The target was a DUF427 domain-containing protein from Polyporales.

Target sequence: MTVGINQHSAPDAVAFFWHNIMVKVSLSGTVLADSDDTITVEGNHYFPPDAVNAAALTPSTTHTTCPYKGVASYYNATLNGKTVVNDVAWYYPEPKEAANAIGGYVAFYKSKVDIDE

Starting antibody Fv, numbered sequentially along each of its heavy and light chains: VH: DVQLQESGPSLVKPSQTLSLTCSVTGDSVTRNQWSWIRKFPGNRLEYMGFVYSDGSPVYNPSLKSRISITRDTSKNQYYLDLNSVTTEDTATYYCANRRTHYWGQGTLVTVSA VL: DIVLTQSPATLSVTPGNSVSLSCRASQSILTFLHWYQQKSHESPRLLIKYASTLMSGIPSRFSGSGSGTDFTLSINSVETEDFGMYFCQQAQEQPRTFGGGTKLEIK

Predicted structure:
Amino acid sequence: MTVGINQHSAPDAVAFFWHNIMVKVSLSGTVLADSDDTITVEGNHYFPPDAVNAAALTPSTTHTTCPYKGVASYYNATLNGKTVVNDVAWYYPEPKEAANAIGGYVAFYKSKVDIDE
Amino acid sequence: DVQLQESGPSLVKPSQTLSLTCSVTGDSVTRNQWSWIRKFPGNRLEYMGFVYSDGSPVYNPSLKSRISITRDTSKNQYYLDLNSVTTEDTATYYCANRRTHYWGQGTLVTVSA
Amino acid sequence: DIVLTQSPATLSVTPGNSVSLSCRASQSILTFLHWYQQKSHESPRLLIKYASTLMSGIPSRFSGSGSGTDFTLSINSVETEDFGMYFCQQAQEQPRTFGGGTKLEIK
């Protein structure tokens, strides 16, 4: 998925897909998120926030801006009190209108985690 | 279709452990997330906790020193254990999946001497 | 914990009329709010997930709206089968919490 490169979310080009299929995110054997209620946008699985393992994620100081989705906030993966992966996940706490459907949902970088579906 | 059914004692004495079983049919306990919710007299609902598909639990912090949610994949069941109960734990206990679109019938547990 | 305040506590309505039930959150929960119906002697039934998404098999006379802190469940042309308790639940953060409920009863 080339979300960061092709983030121009012309309304007709951005699709939201709701799934009843279980998607699980793990890192080194620890579950980071687990849900059958995800939204797929540009090939990324967005998890409802209460399906995310809050004990394993800590806020990152990283923020990025998508002109169509808004400002993304990030999490680091923290295991046993130590940060093991920086900027493992992102979410849009205050999305712009085009991204209202995924506001507050959490997505994970595929290259940094294990995703099973 | 998916069905959930609670079973266990209807009466538990104070200081004892309340233990309930949820039997699941139509789905595997390893394929979904499974939760316990209780309804107190007076219609107050409390989400007690759930387990991820790998069995890892998440508990309501108000209960975390007393609650345990476990499962037996060979029986396709998951369990609630609530330690050191008081009369304030009297409630109807429900099992439900995380999406809460499948619920058991509920079982009233009274905590009384 | 996020507190959900439902109003009114009781709503009396004649079948055929339309009603709106309110749920207010103590802080923004974006769209992470669910609505349940519980009839006498039954388990709760999920009506609407994520503020506005109607669950399969729920009559189209039910609808949900709102985001942030203010949410509404609407029932157009109430049927006799709709009487019972209605609860909102936030699902933004653990622990999930419920509102105190609104009783919908026949006038």

All structures and binding outcomes described here were computed rather than measured.

## Heavy R99I + light A91W

With heavy R99I + light A91W, predicted binding fell far below that of the starting design, which remained the lead. Heavy Arg99 had hydrogen-bonded to target Asn20 and rested against Asp37, while light Ala91 had only grazed target Pro49 and Asp50. The mutant could not be placed reliably on the target, so either the loss of a polar contact or the added bulk might have been responsible.

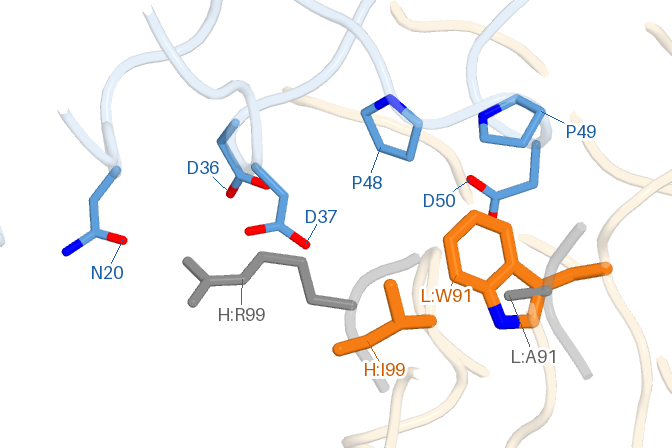
Heavy R99I + light A91W near target Asn20, Asp37, Pro49 and Asp50, with old side chains gray, new ones orange and target residues blue. The close-ups each come from a single predicted structure, whose polar contacts are dashed; the text follows the consensus of the predictions, so the two can differ.

## Heavy Y52T + D54E

The heavy Y52T + D54E mutant was expected to bind less avidly than the current lead. Heavy Tyr52 had covered target Val31 and Asp34 and hydrogen-bonded to the Ala51 backbone, whereas threonine made no lasting contact. Heavy Glu54 formed a salt bridge with target Lys24, but heavy Arg98 lost its own with target Asp50. The new charge pair apparently could not make up for the missing ring and the changes around it.

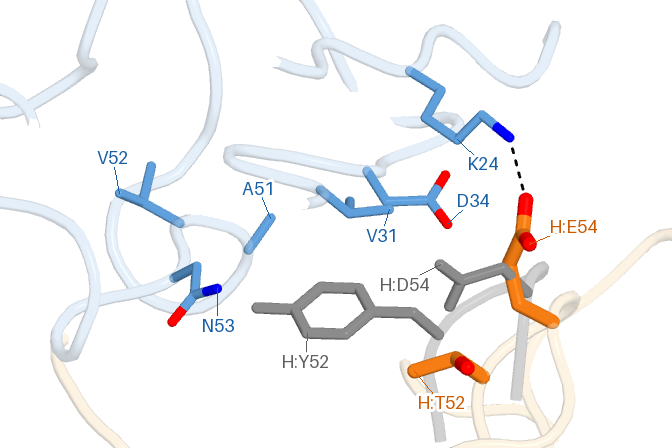
Heavy Y52T + D54E with target Lys24, Val31, Asp34 and Ala51.

## Light L30Y + Q92M

Computationally, the binder carrying light L30Y + Q92M compared favorably with the current lead, and both replacements were kept. Light Leu30 had merely brushed target Pro93, Gly103 and Gly104. Tyrosine packed against these residues and hydrogen-bonded to the Pro93 backbone. Glycines leave the main chain accessible, which probably suited a flat ring. Light Met92 stayed as peripheral as the glutamine, although the replacements were not tested separately.

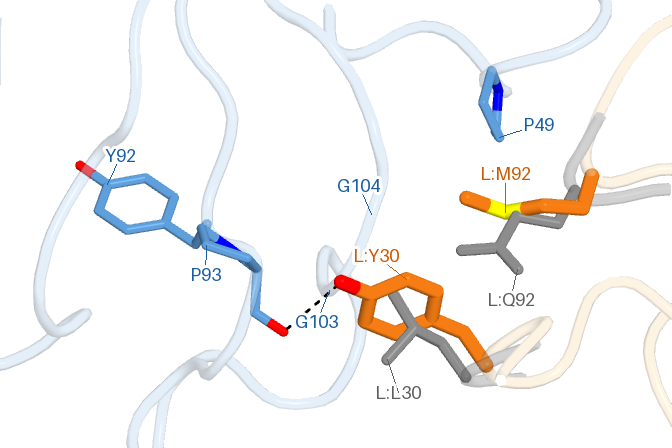
Light L30Y + Q92M with target Pro49, Pro93, Gly103 and Gly104.

## Heavy D54Y + light Y30W

In predicted binding, heavy D54Y + light Y30W underperformed the current lead. Light Trp30 reproduced the tyrosine's contacts, including the hydrogen bond to target Pro93. Heavy Tyr54 kept the contact with target Val31 and reached Asp34, against which heavy Gln33 no longer packed. These modest changes did not clearly explain the decline.

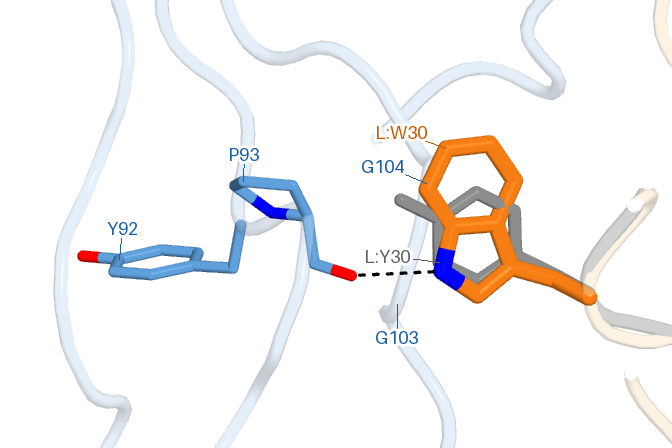
Light Y30W beside target Tyr92, Pro93, Gly103 and Gly104.

## Light Y30N + F32V

With light Y30N + F32V, the mutant was predicted to rank far below the current lead as a binder. Light Asn30 hydrogen-bonded to the backbone of target Gly103 but gave up Pro93 and Gly104. Light Phe32 had lain against target Pro48, Pro49, Gly104 and Tyr105, a surface that valine scarcely reached. Removing both rings probably left too little to cover this patch of prolines and glycines.

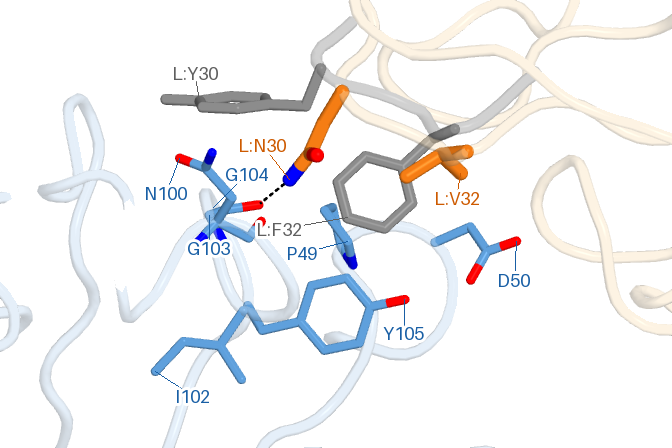
Light Y30N + F32V with target Pro49, Gly103, Gly104 and Tyr105.

## Heavy Q33N + light F32K

Predicted binding dropped steeply from the current lead with heavy Q33N + light F32K. Heavy Gln33 had hydrogen-bonded to the backbone of target Asp34, and light Phe32 had covered the target surface around Pro49 and Tyr105. Asparagine may have been too short, and lysine too polar for that surface, but no dependable model of the complex emerged to support either idea.

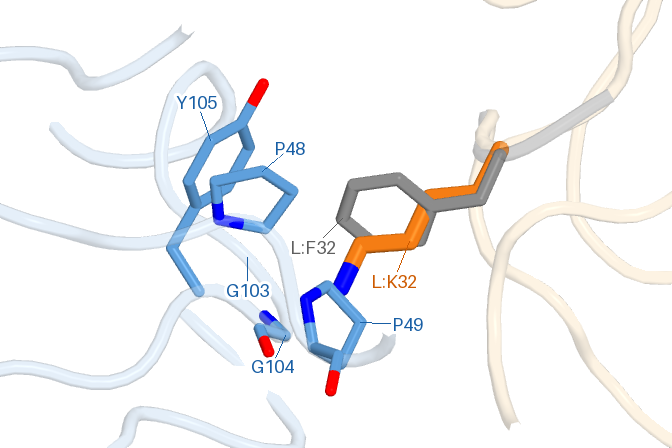
Light F32K, laid onto the earlier design's pose, near target Pro48, Pro49 and Tyr105.

## Light A91H

The light A91H mutant was expected to hold the target less tightly than the current lead. Alanine had sat at the fringe of target Pro49 and Asp50, and histidine pressed against Asp50 with no contact lost elsewhere. The contacts alone did not account for the result. One possibility was that a larger side chain crowded the carboxylate or shielded it from water.

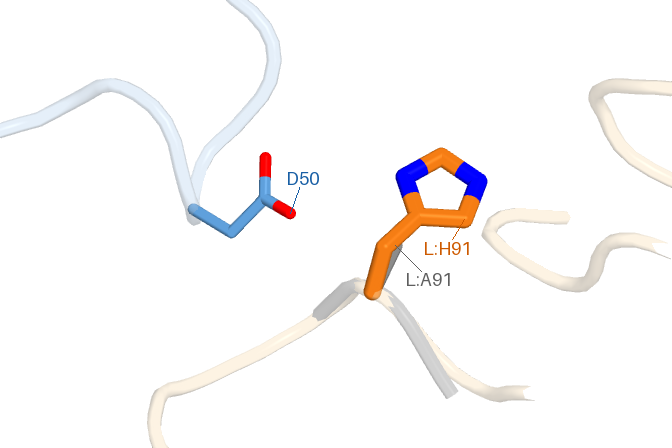
Light A91H beside target Asp50.

## Heavy Y52W + light M92K

In the calculations, heavy Y52W + light M92K bound more favorably than the current lead and took its place. Heavy Trp52 retained the tyrosine's packing against target Val31 and Asp34 and extended it over Ala51, Val52 and Asn53. The broader indole thus spanned a strand and a neighboring loop, a plausible source of the gain. Light Lys92 remained marginal to target Pro49 and Asp50, though its positive charge might also have helped near this acidic surface.

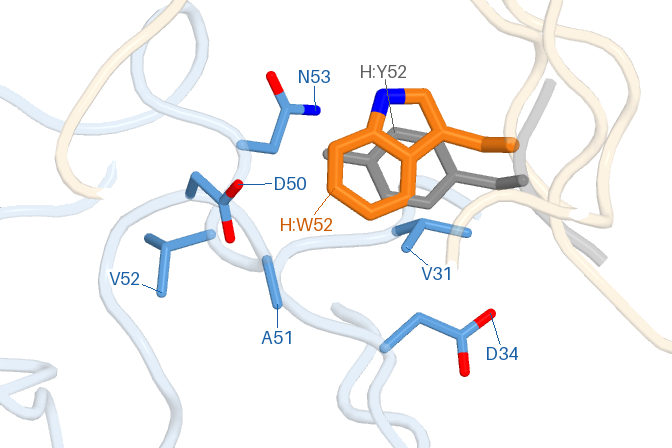
Heavy Y52W with target Val31, Asp34, Ala51, Val52 and Asn53.

## Heavy W52L + light F32Q

The modelled binding of heavy W52L + light F32Q fell far short of the current lead. Of the tryptophan's partners, heavy Leu52 kept only target Asp34. Light Gln32 still touched target Pro49 and hydrogen-bonded to Tyr105, but lost Pro48 and Gly104. A new hydrogen bond seemed poor compensation for aromatic packing lost from both chains.

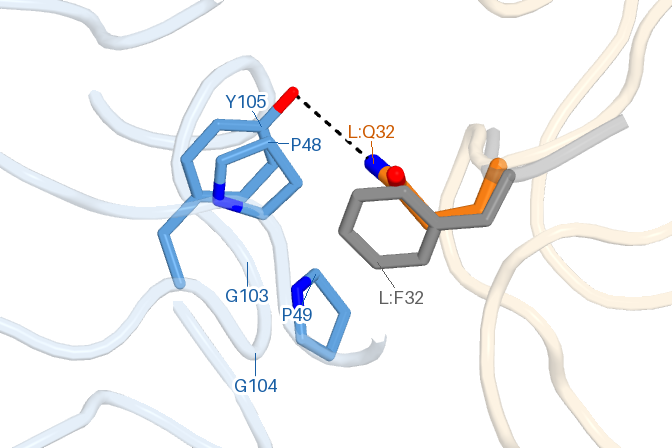
Light F32Q with target Pro48, Pro49, Gly104 and Tyr105.

## Heavy R98F

With heavy R98F, the binder was predicted to rank alongside the current lead, and arginine was retained. Heavy Arg98 had engaged target Asp50 through a salt bridge, a backbone hydrogen bond and packing. Phenylalanine simply lay against target Asp50 and Ala51. Close contact from a ring could apparently stand in for the polar bonds here.

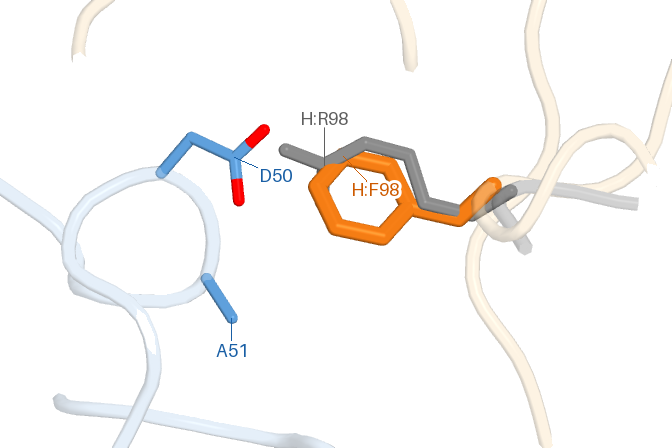
Heavy R98F beside target Asp50 and Ala51.

## Heavy R99Y + light Y50R

Predicted binding stayed about level with the current lead for heavy R99Y + light Y50R, and neither replacement was adopted. Heavy Tyr99 exchanged the arginine's salt bridge with target Asp36 for a hydrogen bond to the Asp34 backbone and contact with Ser35 and Ala51. Light Tyr50 had hydrogen-bonded to target Asp37 and touched Pro48, whereas arginine formed a salt bridge with Asp37 and reached target Trp18. The gains and losses may have cancelled.

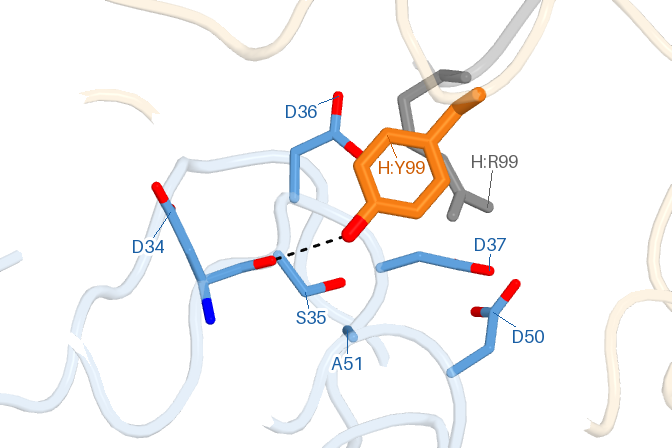
Heavy R99Y with target Asp34, Ser35, Asp36 and Ala51.

## Light Y50D + K92D

The light Y50D + K92D mutant was expected to bind far less avidly than the current lead. In place of the tyrosine's hydrogen bond and packing, light Asp50 set a negative charge close to target Asp37. Light Asp92, like the lysine before it, hardly met target Pro49 and Asp50. Repulsion was a likely cause, since both replacements made the binder more negative opposite an aspartate-rich surface.

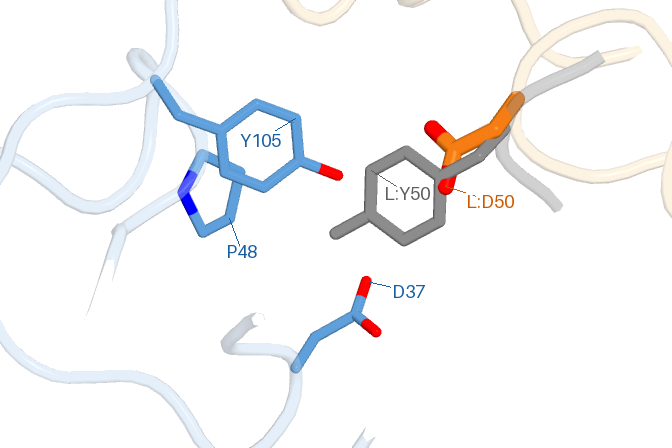
Light Y50D with target Asp37, Pro48 and Tyr105.

## Heavy Q33K + W52N

Computationally, heavy Q33K + W52N compared very unfavorably with the current lead. Heavy Lys33 preserved the hydrogen bond to the backbone of target Asp34, but heavy Asn52 surrendered the tryptophan's whole footprint apart from a glancing touch on that aspartate. Heavy Asp54 and Arg98 also lost contacts with target Val31 and Asp50, respectively. The pattern pointed toward loss of the indole, without clearing the lysine.

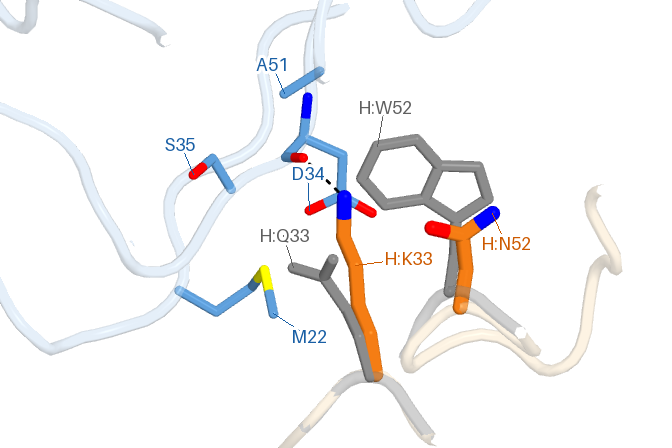
Heavy Q33K + W52N near target Met22, Asp34, Ser35 and Ala51, with the old binder laid onto the new pose.

## Heavy R98Y

The predicted binding of heavy R98Y paralleled that of the current lead, which was kept. Tyrosine maintained the arginine's packing and backbone hydrogen bond at target Asp50, without the salt bridge. Together with the phenylalanine mutant, this suggested that a large side chain at heavy position 98 did not need a positive charge.

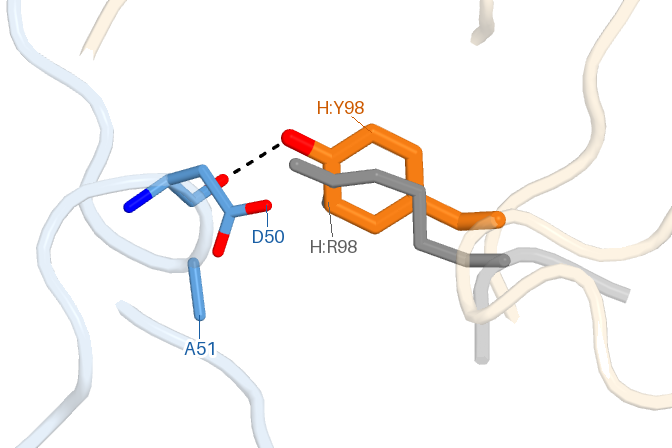
Heavy R98Y beside target Asp50 and Ala51.

## Heavy D54K + light K49S

With heavy D54K + light K49S, the mutant ranked below the current lead in predicted binding. Heavy Lys54 touched target Val31 as the aspartate had, while light Ser49 lost the lysine's salt bridge with target Asp37 and found no stable partner. New hydrogen bonds from heavy Gln33 and Ser53 did not offset the decline. The broken bridge was a reasonable suspect, though the charge reversal at heavy position 54 could have contributed.

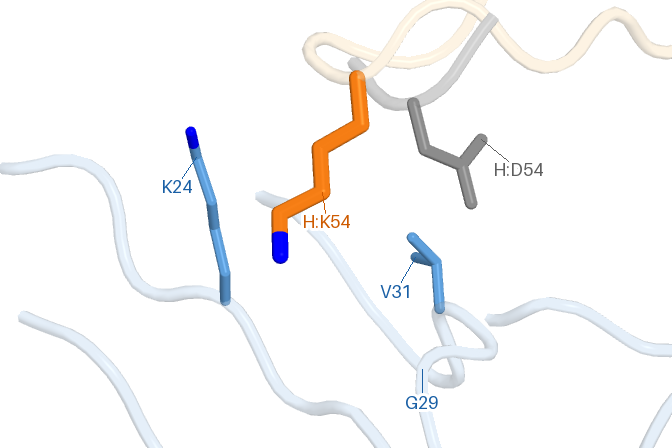
Heavy D54K with target Lys24, Gly29 and Val31.

## Light F32V + K49S

Relative to the current lead, computed binding went down with light F32V + K49S. Light Val32 retained only target Pro49 from the phenylalanine's patch, and light Ser49 again could not pair with target Asp37. Light Tyr50 and Ala91 picked up contacts with target Asp50 as heavy Arg98 shed some. Both the reduced packing and the missing charge may have mattered.

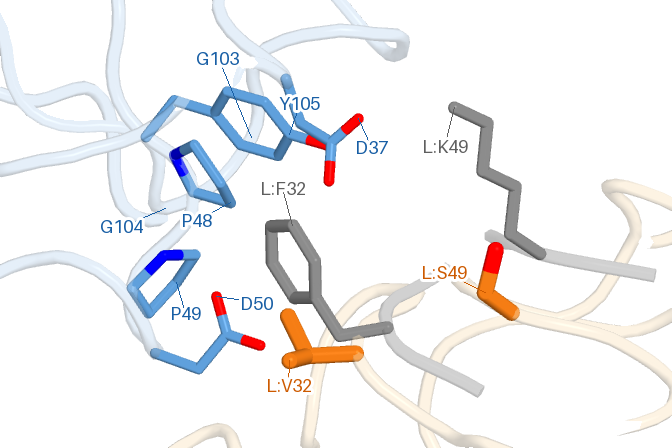
Light F32V + K49S with target Asp37, Pro48, Pro49 and Tyr105.

## Light K49W

The light K49W mutant was expected to bind more weakly than the current lead. Tryptophan only skimmed target Asp37, with which lysine had formed a salt bridge. This single replacement isolated the position and suggested that the lysine, although a framework residue, supplied a charge pairing for which bulk was no substitute.

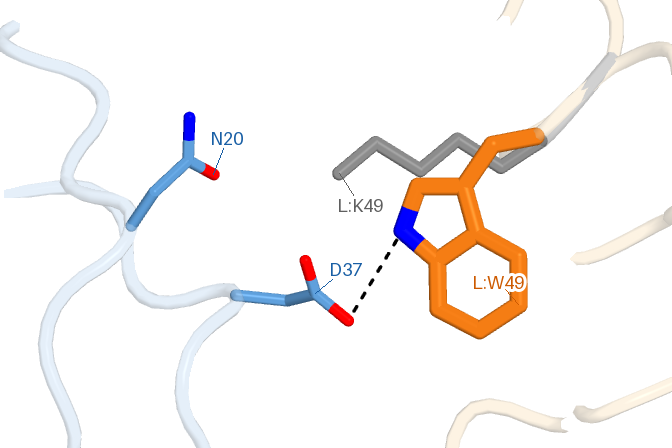
Light K49W beside target Asn20 and Asp37.

## Light R96L

In the model, the binder carrying light R96L bound more favorably than the current lead, and the replacement was kept. Light Arg96 had formed a salt bridge with target Asp50, which leucine hardly touched. Light Ala91 now packed against that aspartate, while heavy Arg98 lost its packing there but kept its salt bridge. The contacts gave no clear reason for the gain. A second arginine at the same carboxylate may have cost more in crowding or desolvation than it returned.

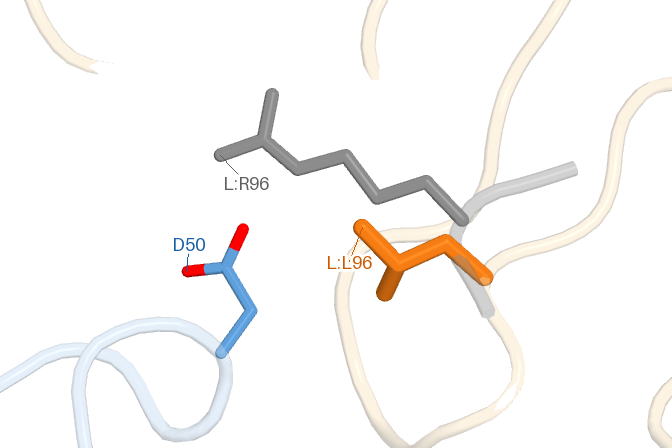
Light R96L beside target Asp50.

## The final design and the target's preferences

The best design combined heavy Y52W with light L30Y + Q92K + R96L. It was predicted to bind far better than the starting design, and its interface was modelled with confidence.

Final sequence: VH: DVQLQESGPSLVKPSQTLSLTCSVTGDSVTRNQWSWIRKFPGNRLEYMGFVWSDGSPVYNPSLKSRISITRDTSKNQYYLDLNSVTTEDTATYYCANRRTHYWGQGTLVTVSA VL: DIVLTQSPATLSVTPGNSVSLSCRASQSIYTFLHWYQQKSHESPRLLIKYASTLMSGIPSRFSGSGSGTDFTLSINSVETEDFGMYFCQQAKEQPLTFGGGTKLEIK

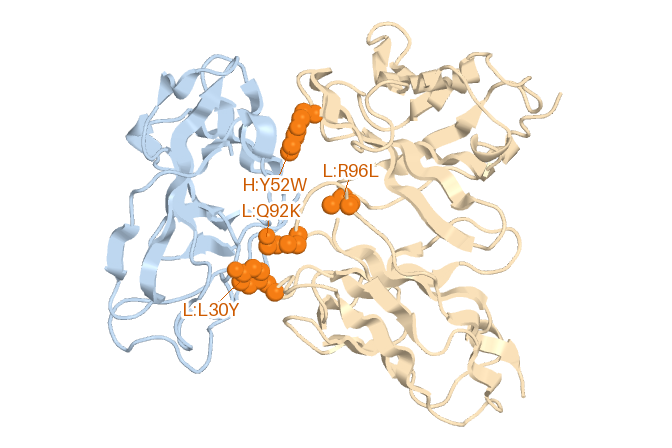
The whole final complex, with the target pale blue, the binder pale orange and side chains that differ from the start as orange spheres.

The predictions favored broad aromatic side chains in the main packing positions. Heavy Trp52 covered target Val31 and the loop from Ala51 to Asn53. Light Tyr30 and Phe32 lay over the target's proline- and glycine-rich loops, with the tyrosine also hydrogen-bonded to the backbone of target Pro93. Every mutant that put a nonaromatic residue at any of these positions fared worse, although each carried a second replacement.

Opposite the target's aspartates, the predictions favored selectively placed positive charges and hydrogen-bond donors. Light Lys49 and Tyr50 engaged target Asp37, heavy Arg99 paired with target Asp36, and heavy Arg98 with target Asp50. That last aspartate did not appear to reward charge as such, since phenylalanine or tyrosine served about equally at heavy position 98 while light Arg96 was present, and leucine was preferred to arginine at light position 96.

The changes to avoid, by these predictions, were stripping away the aromatic rings, removing the lysine at light position 49, placing acidic side chains near the target's aspartates, and putting a bulky residue in place of light Ala91.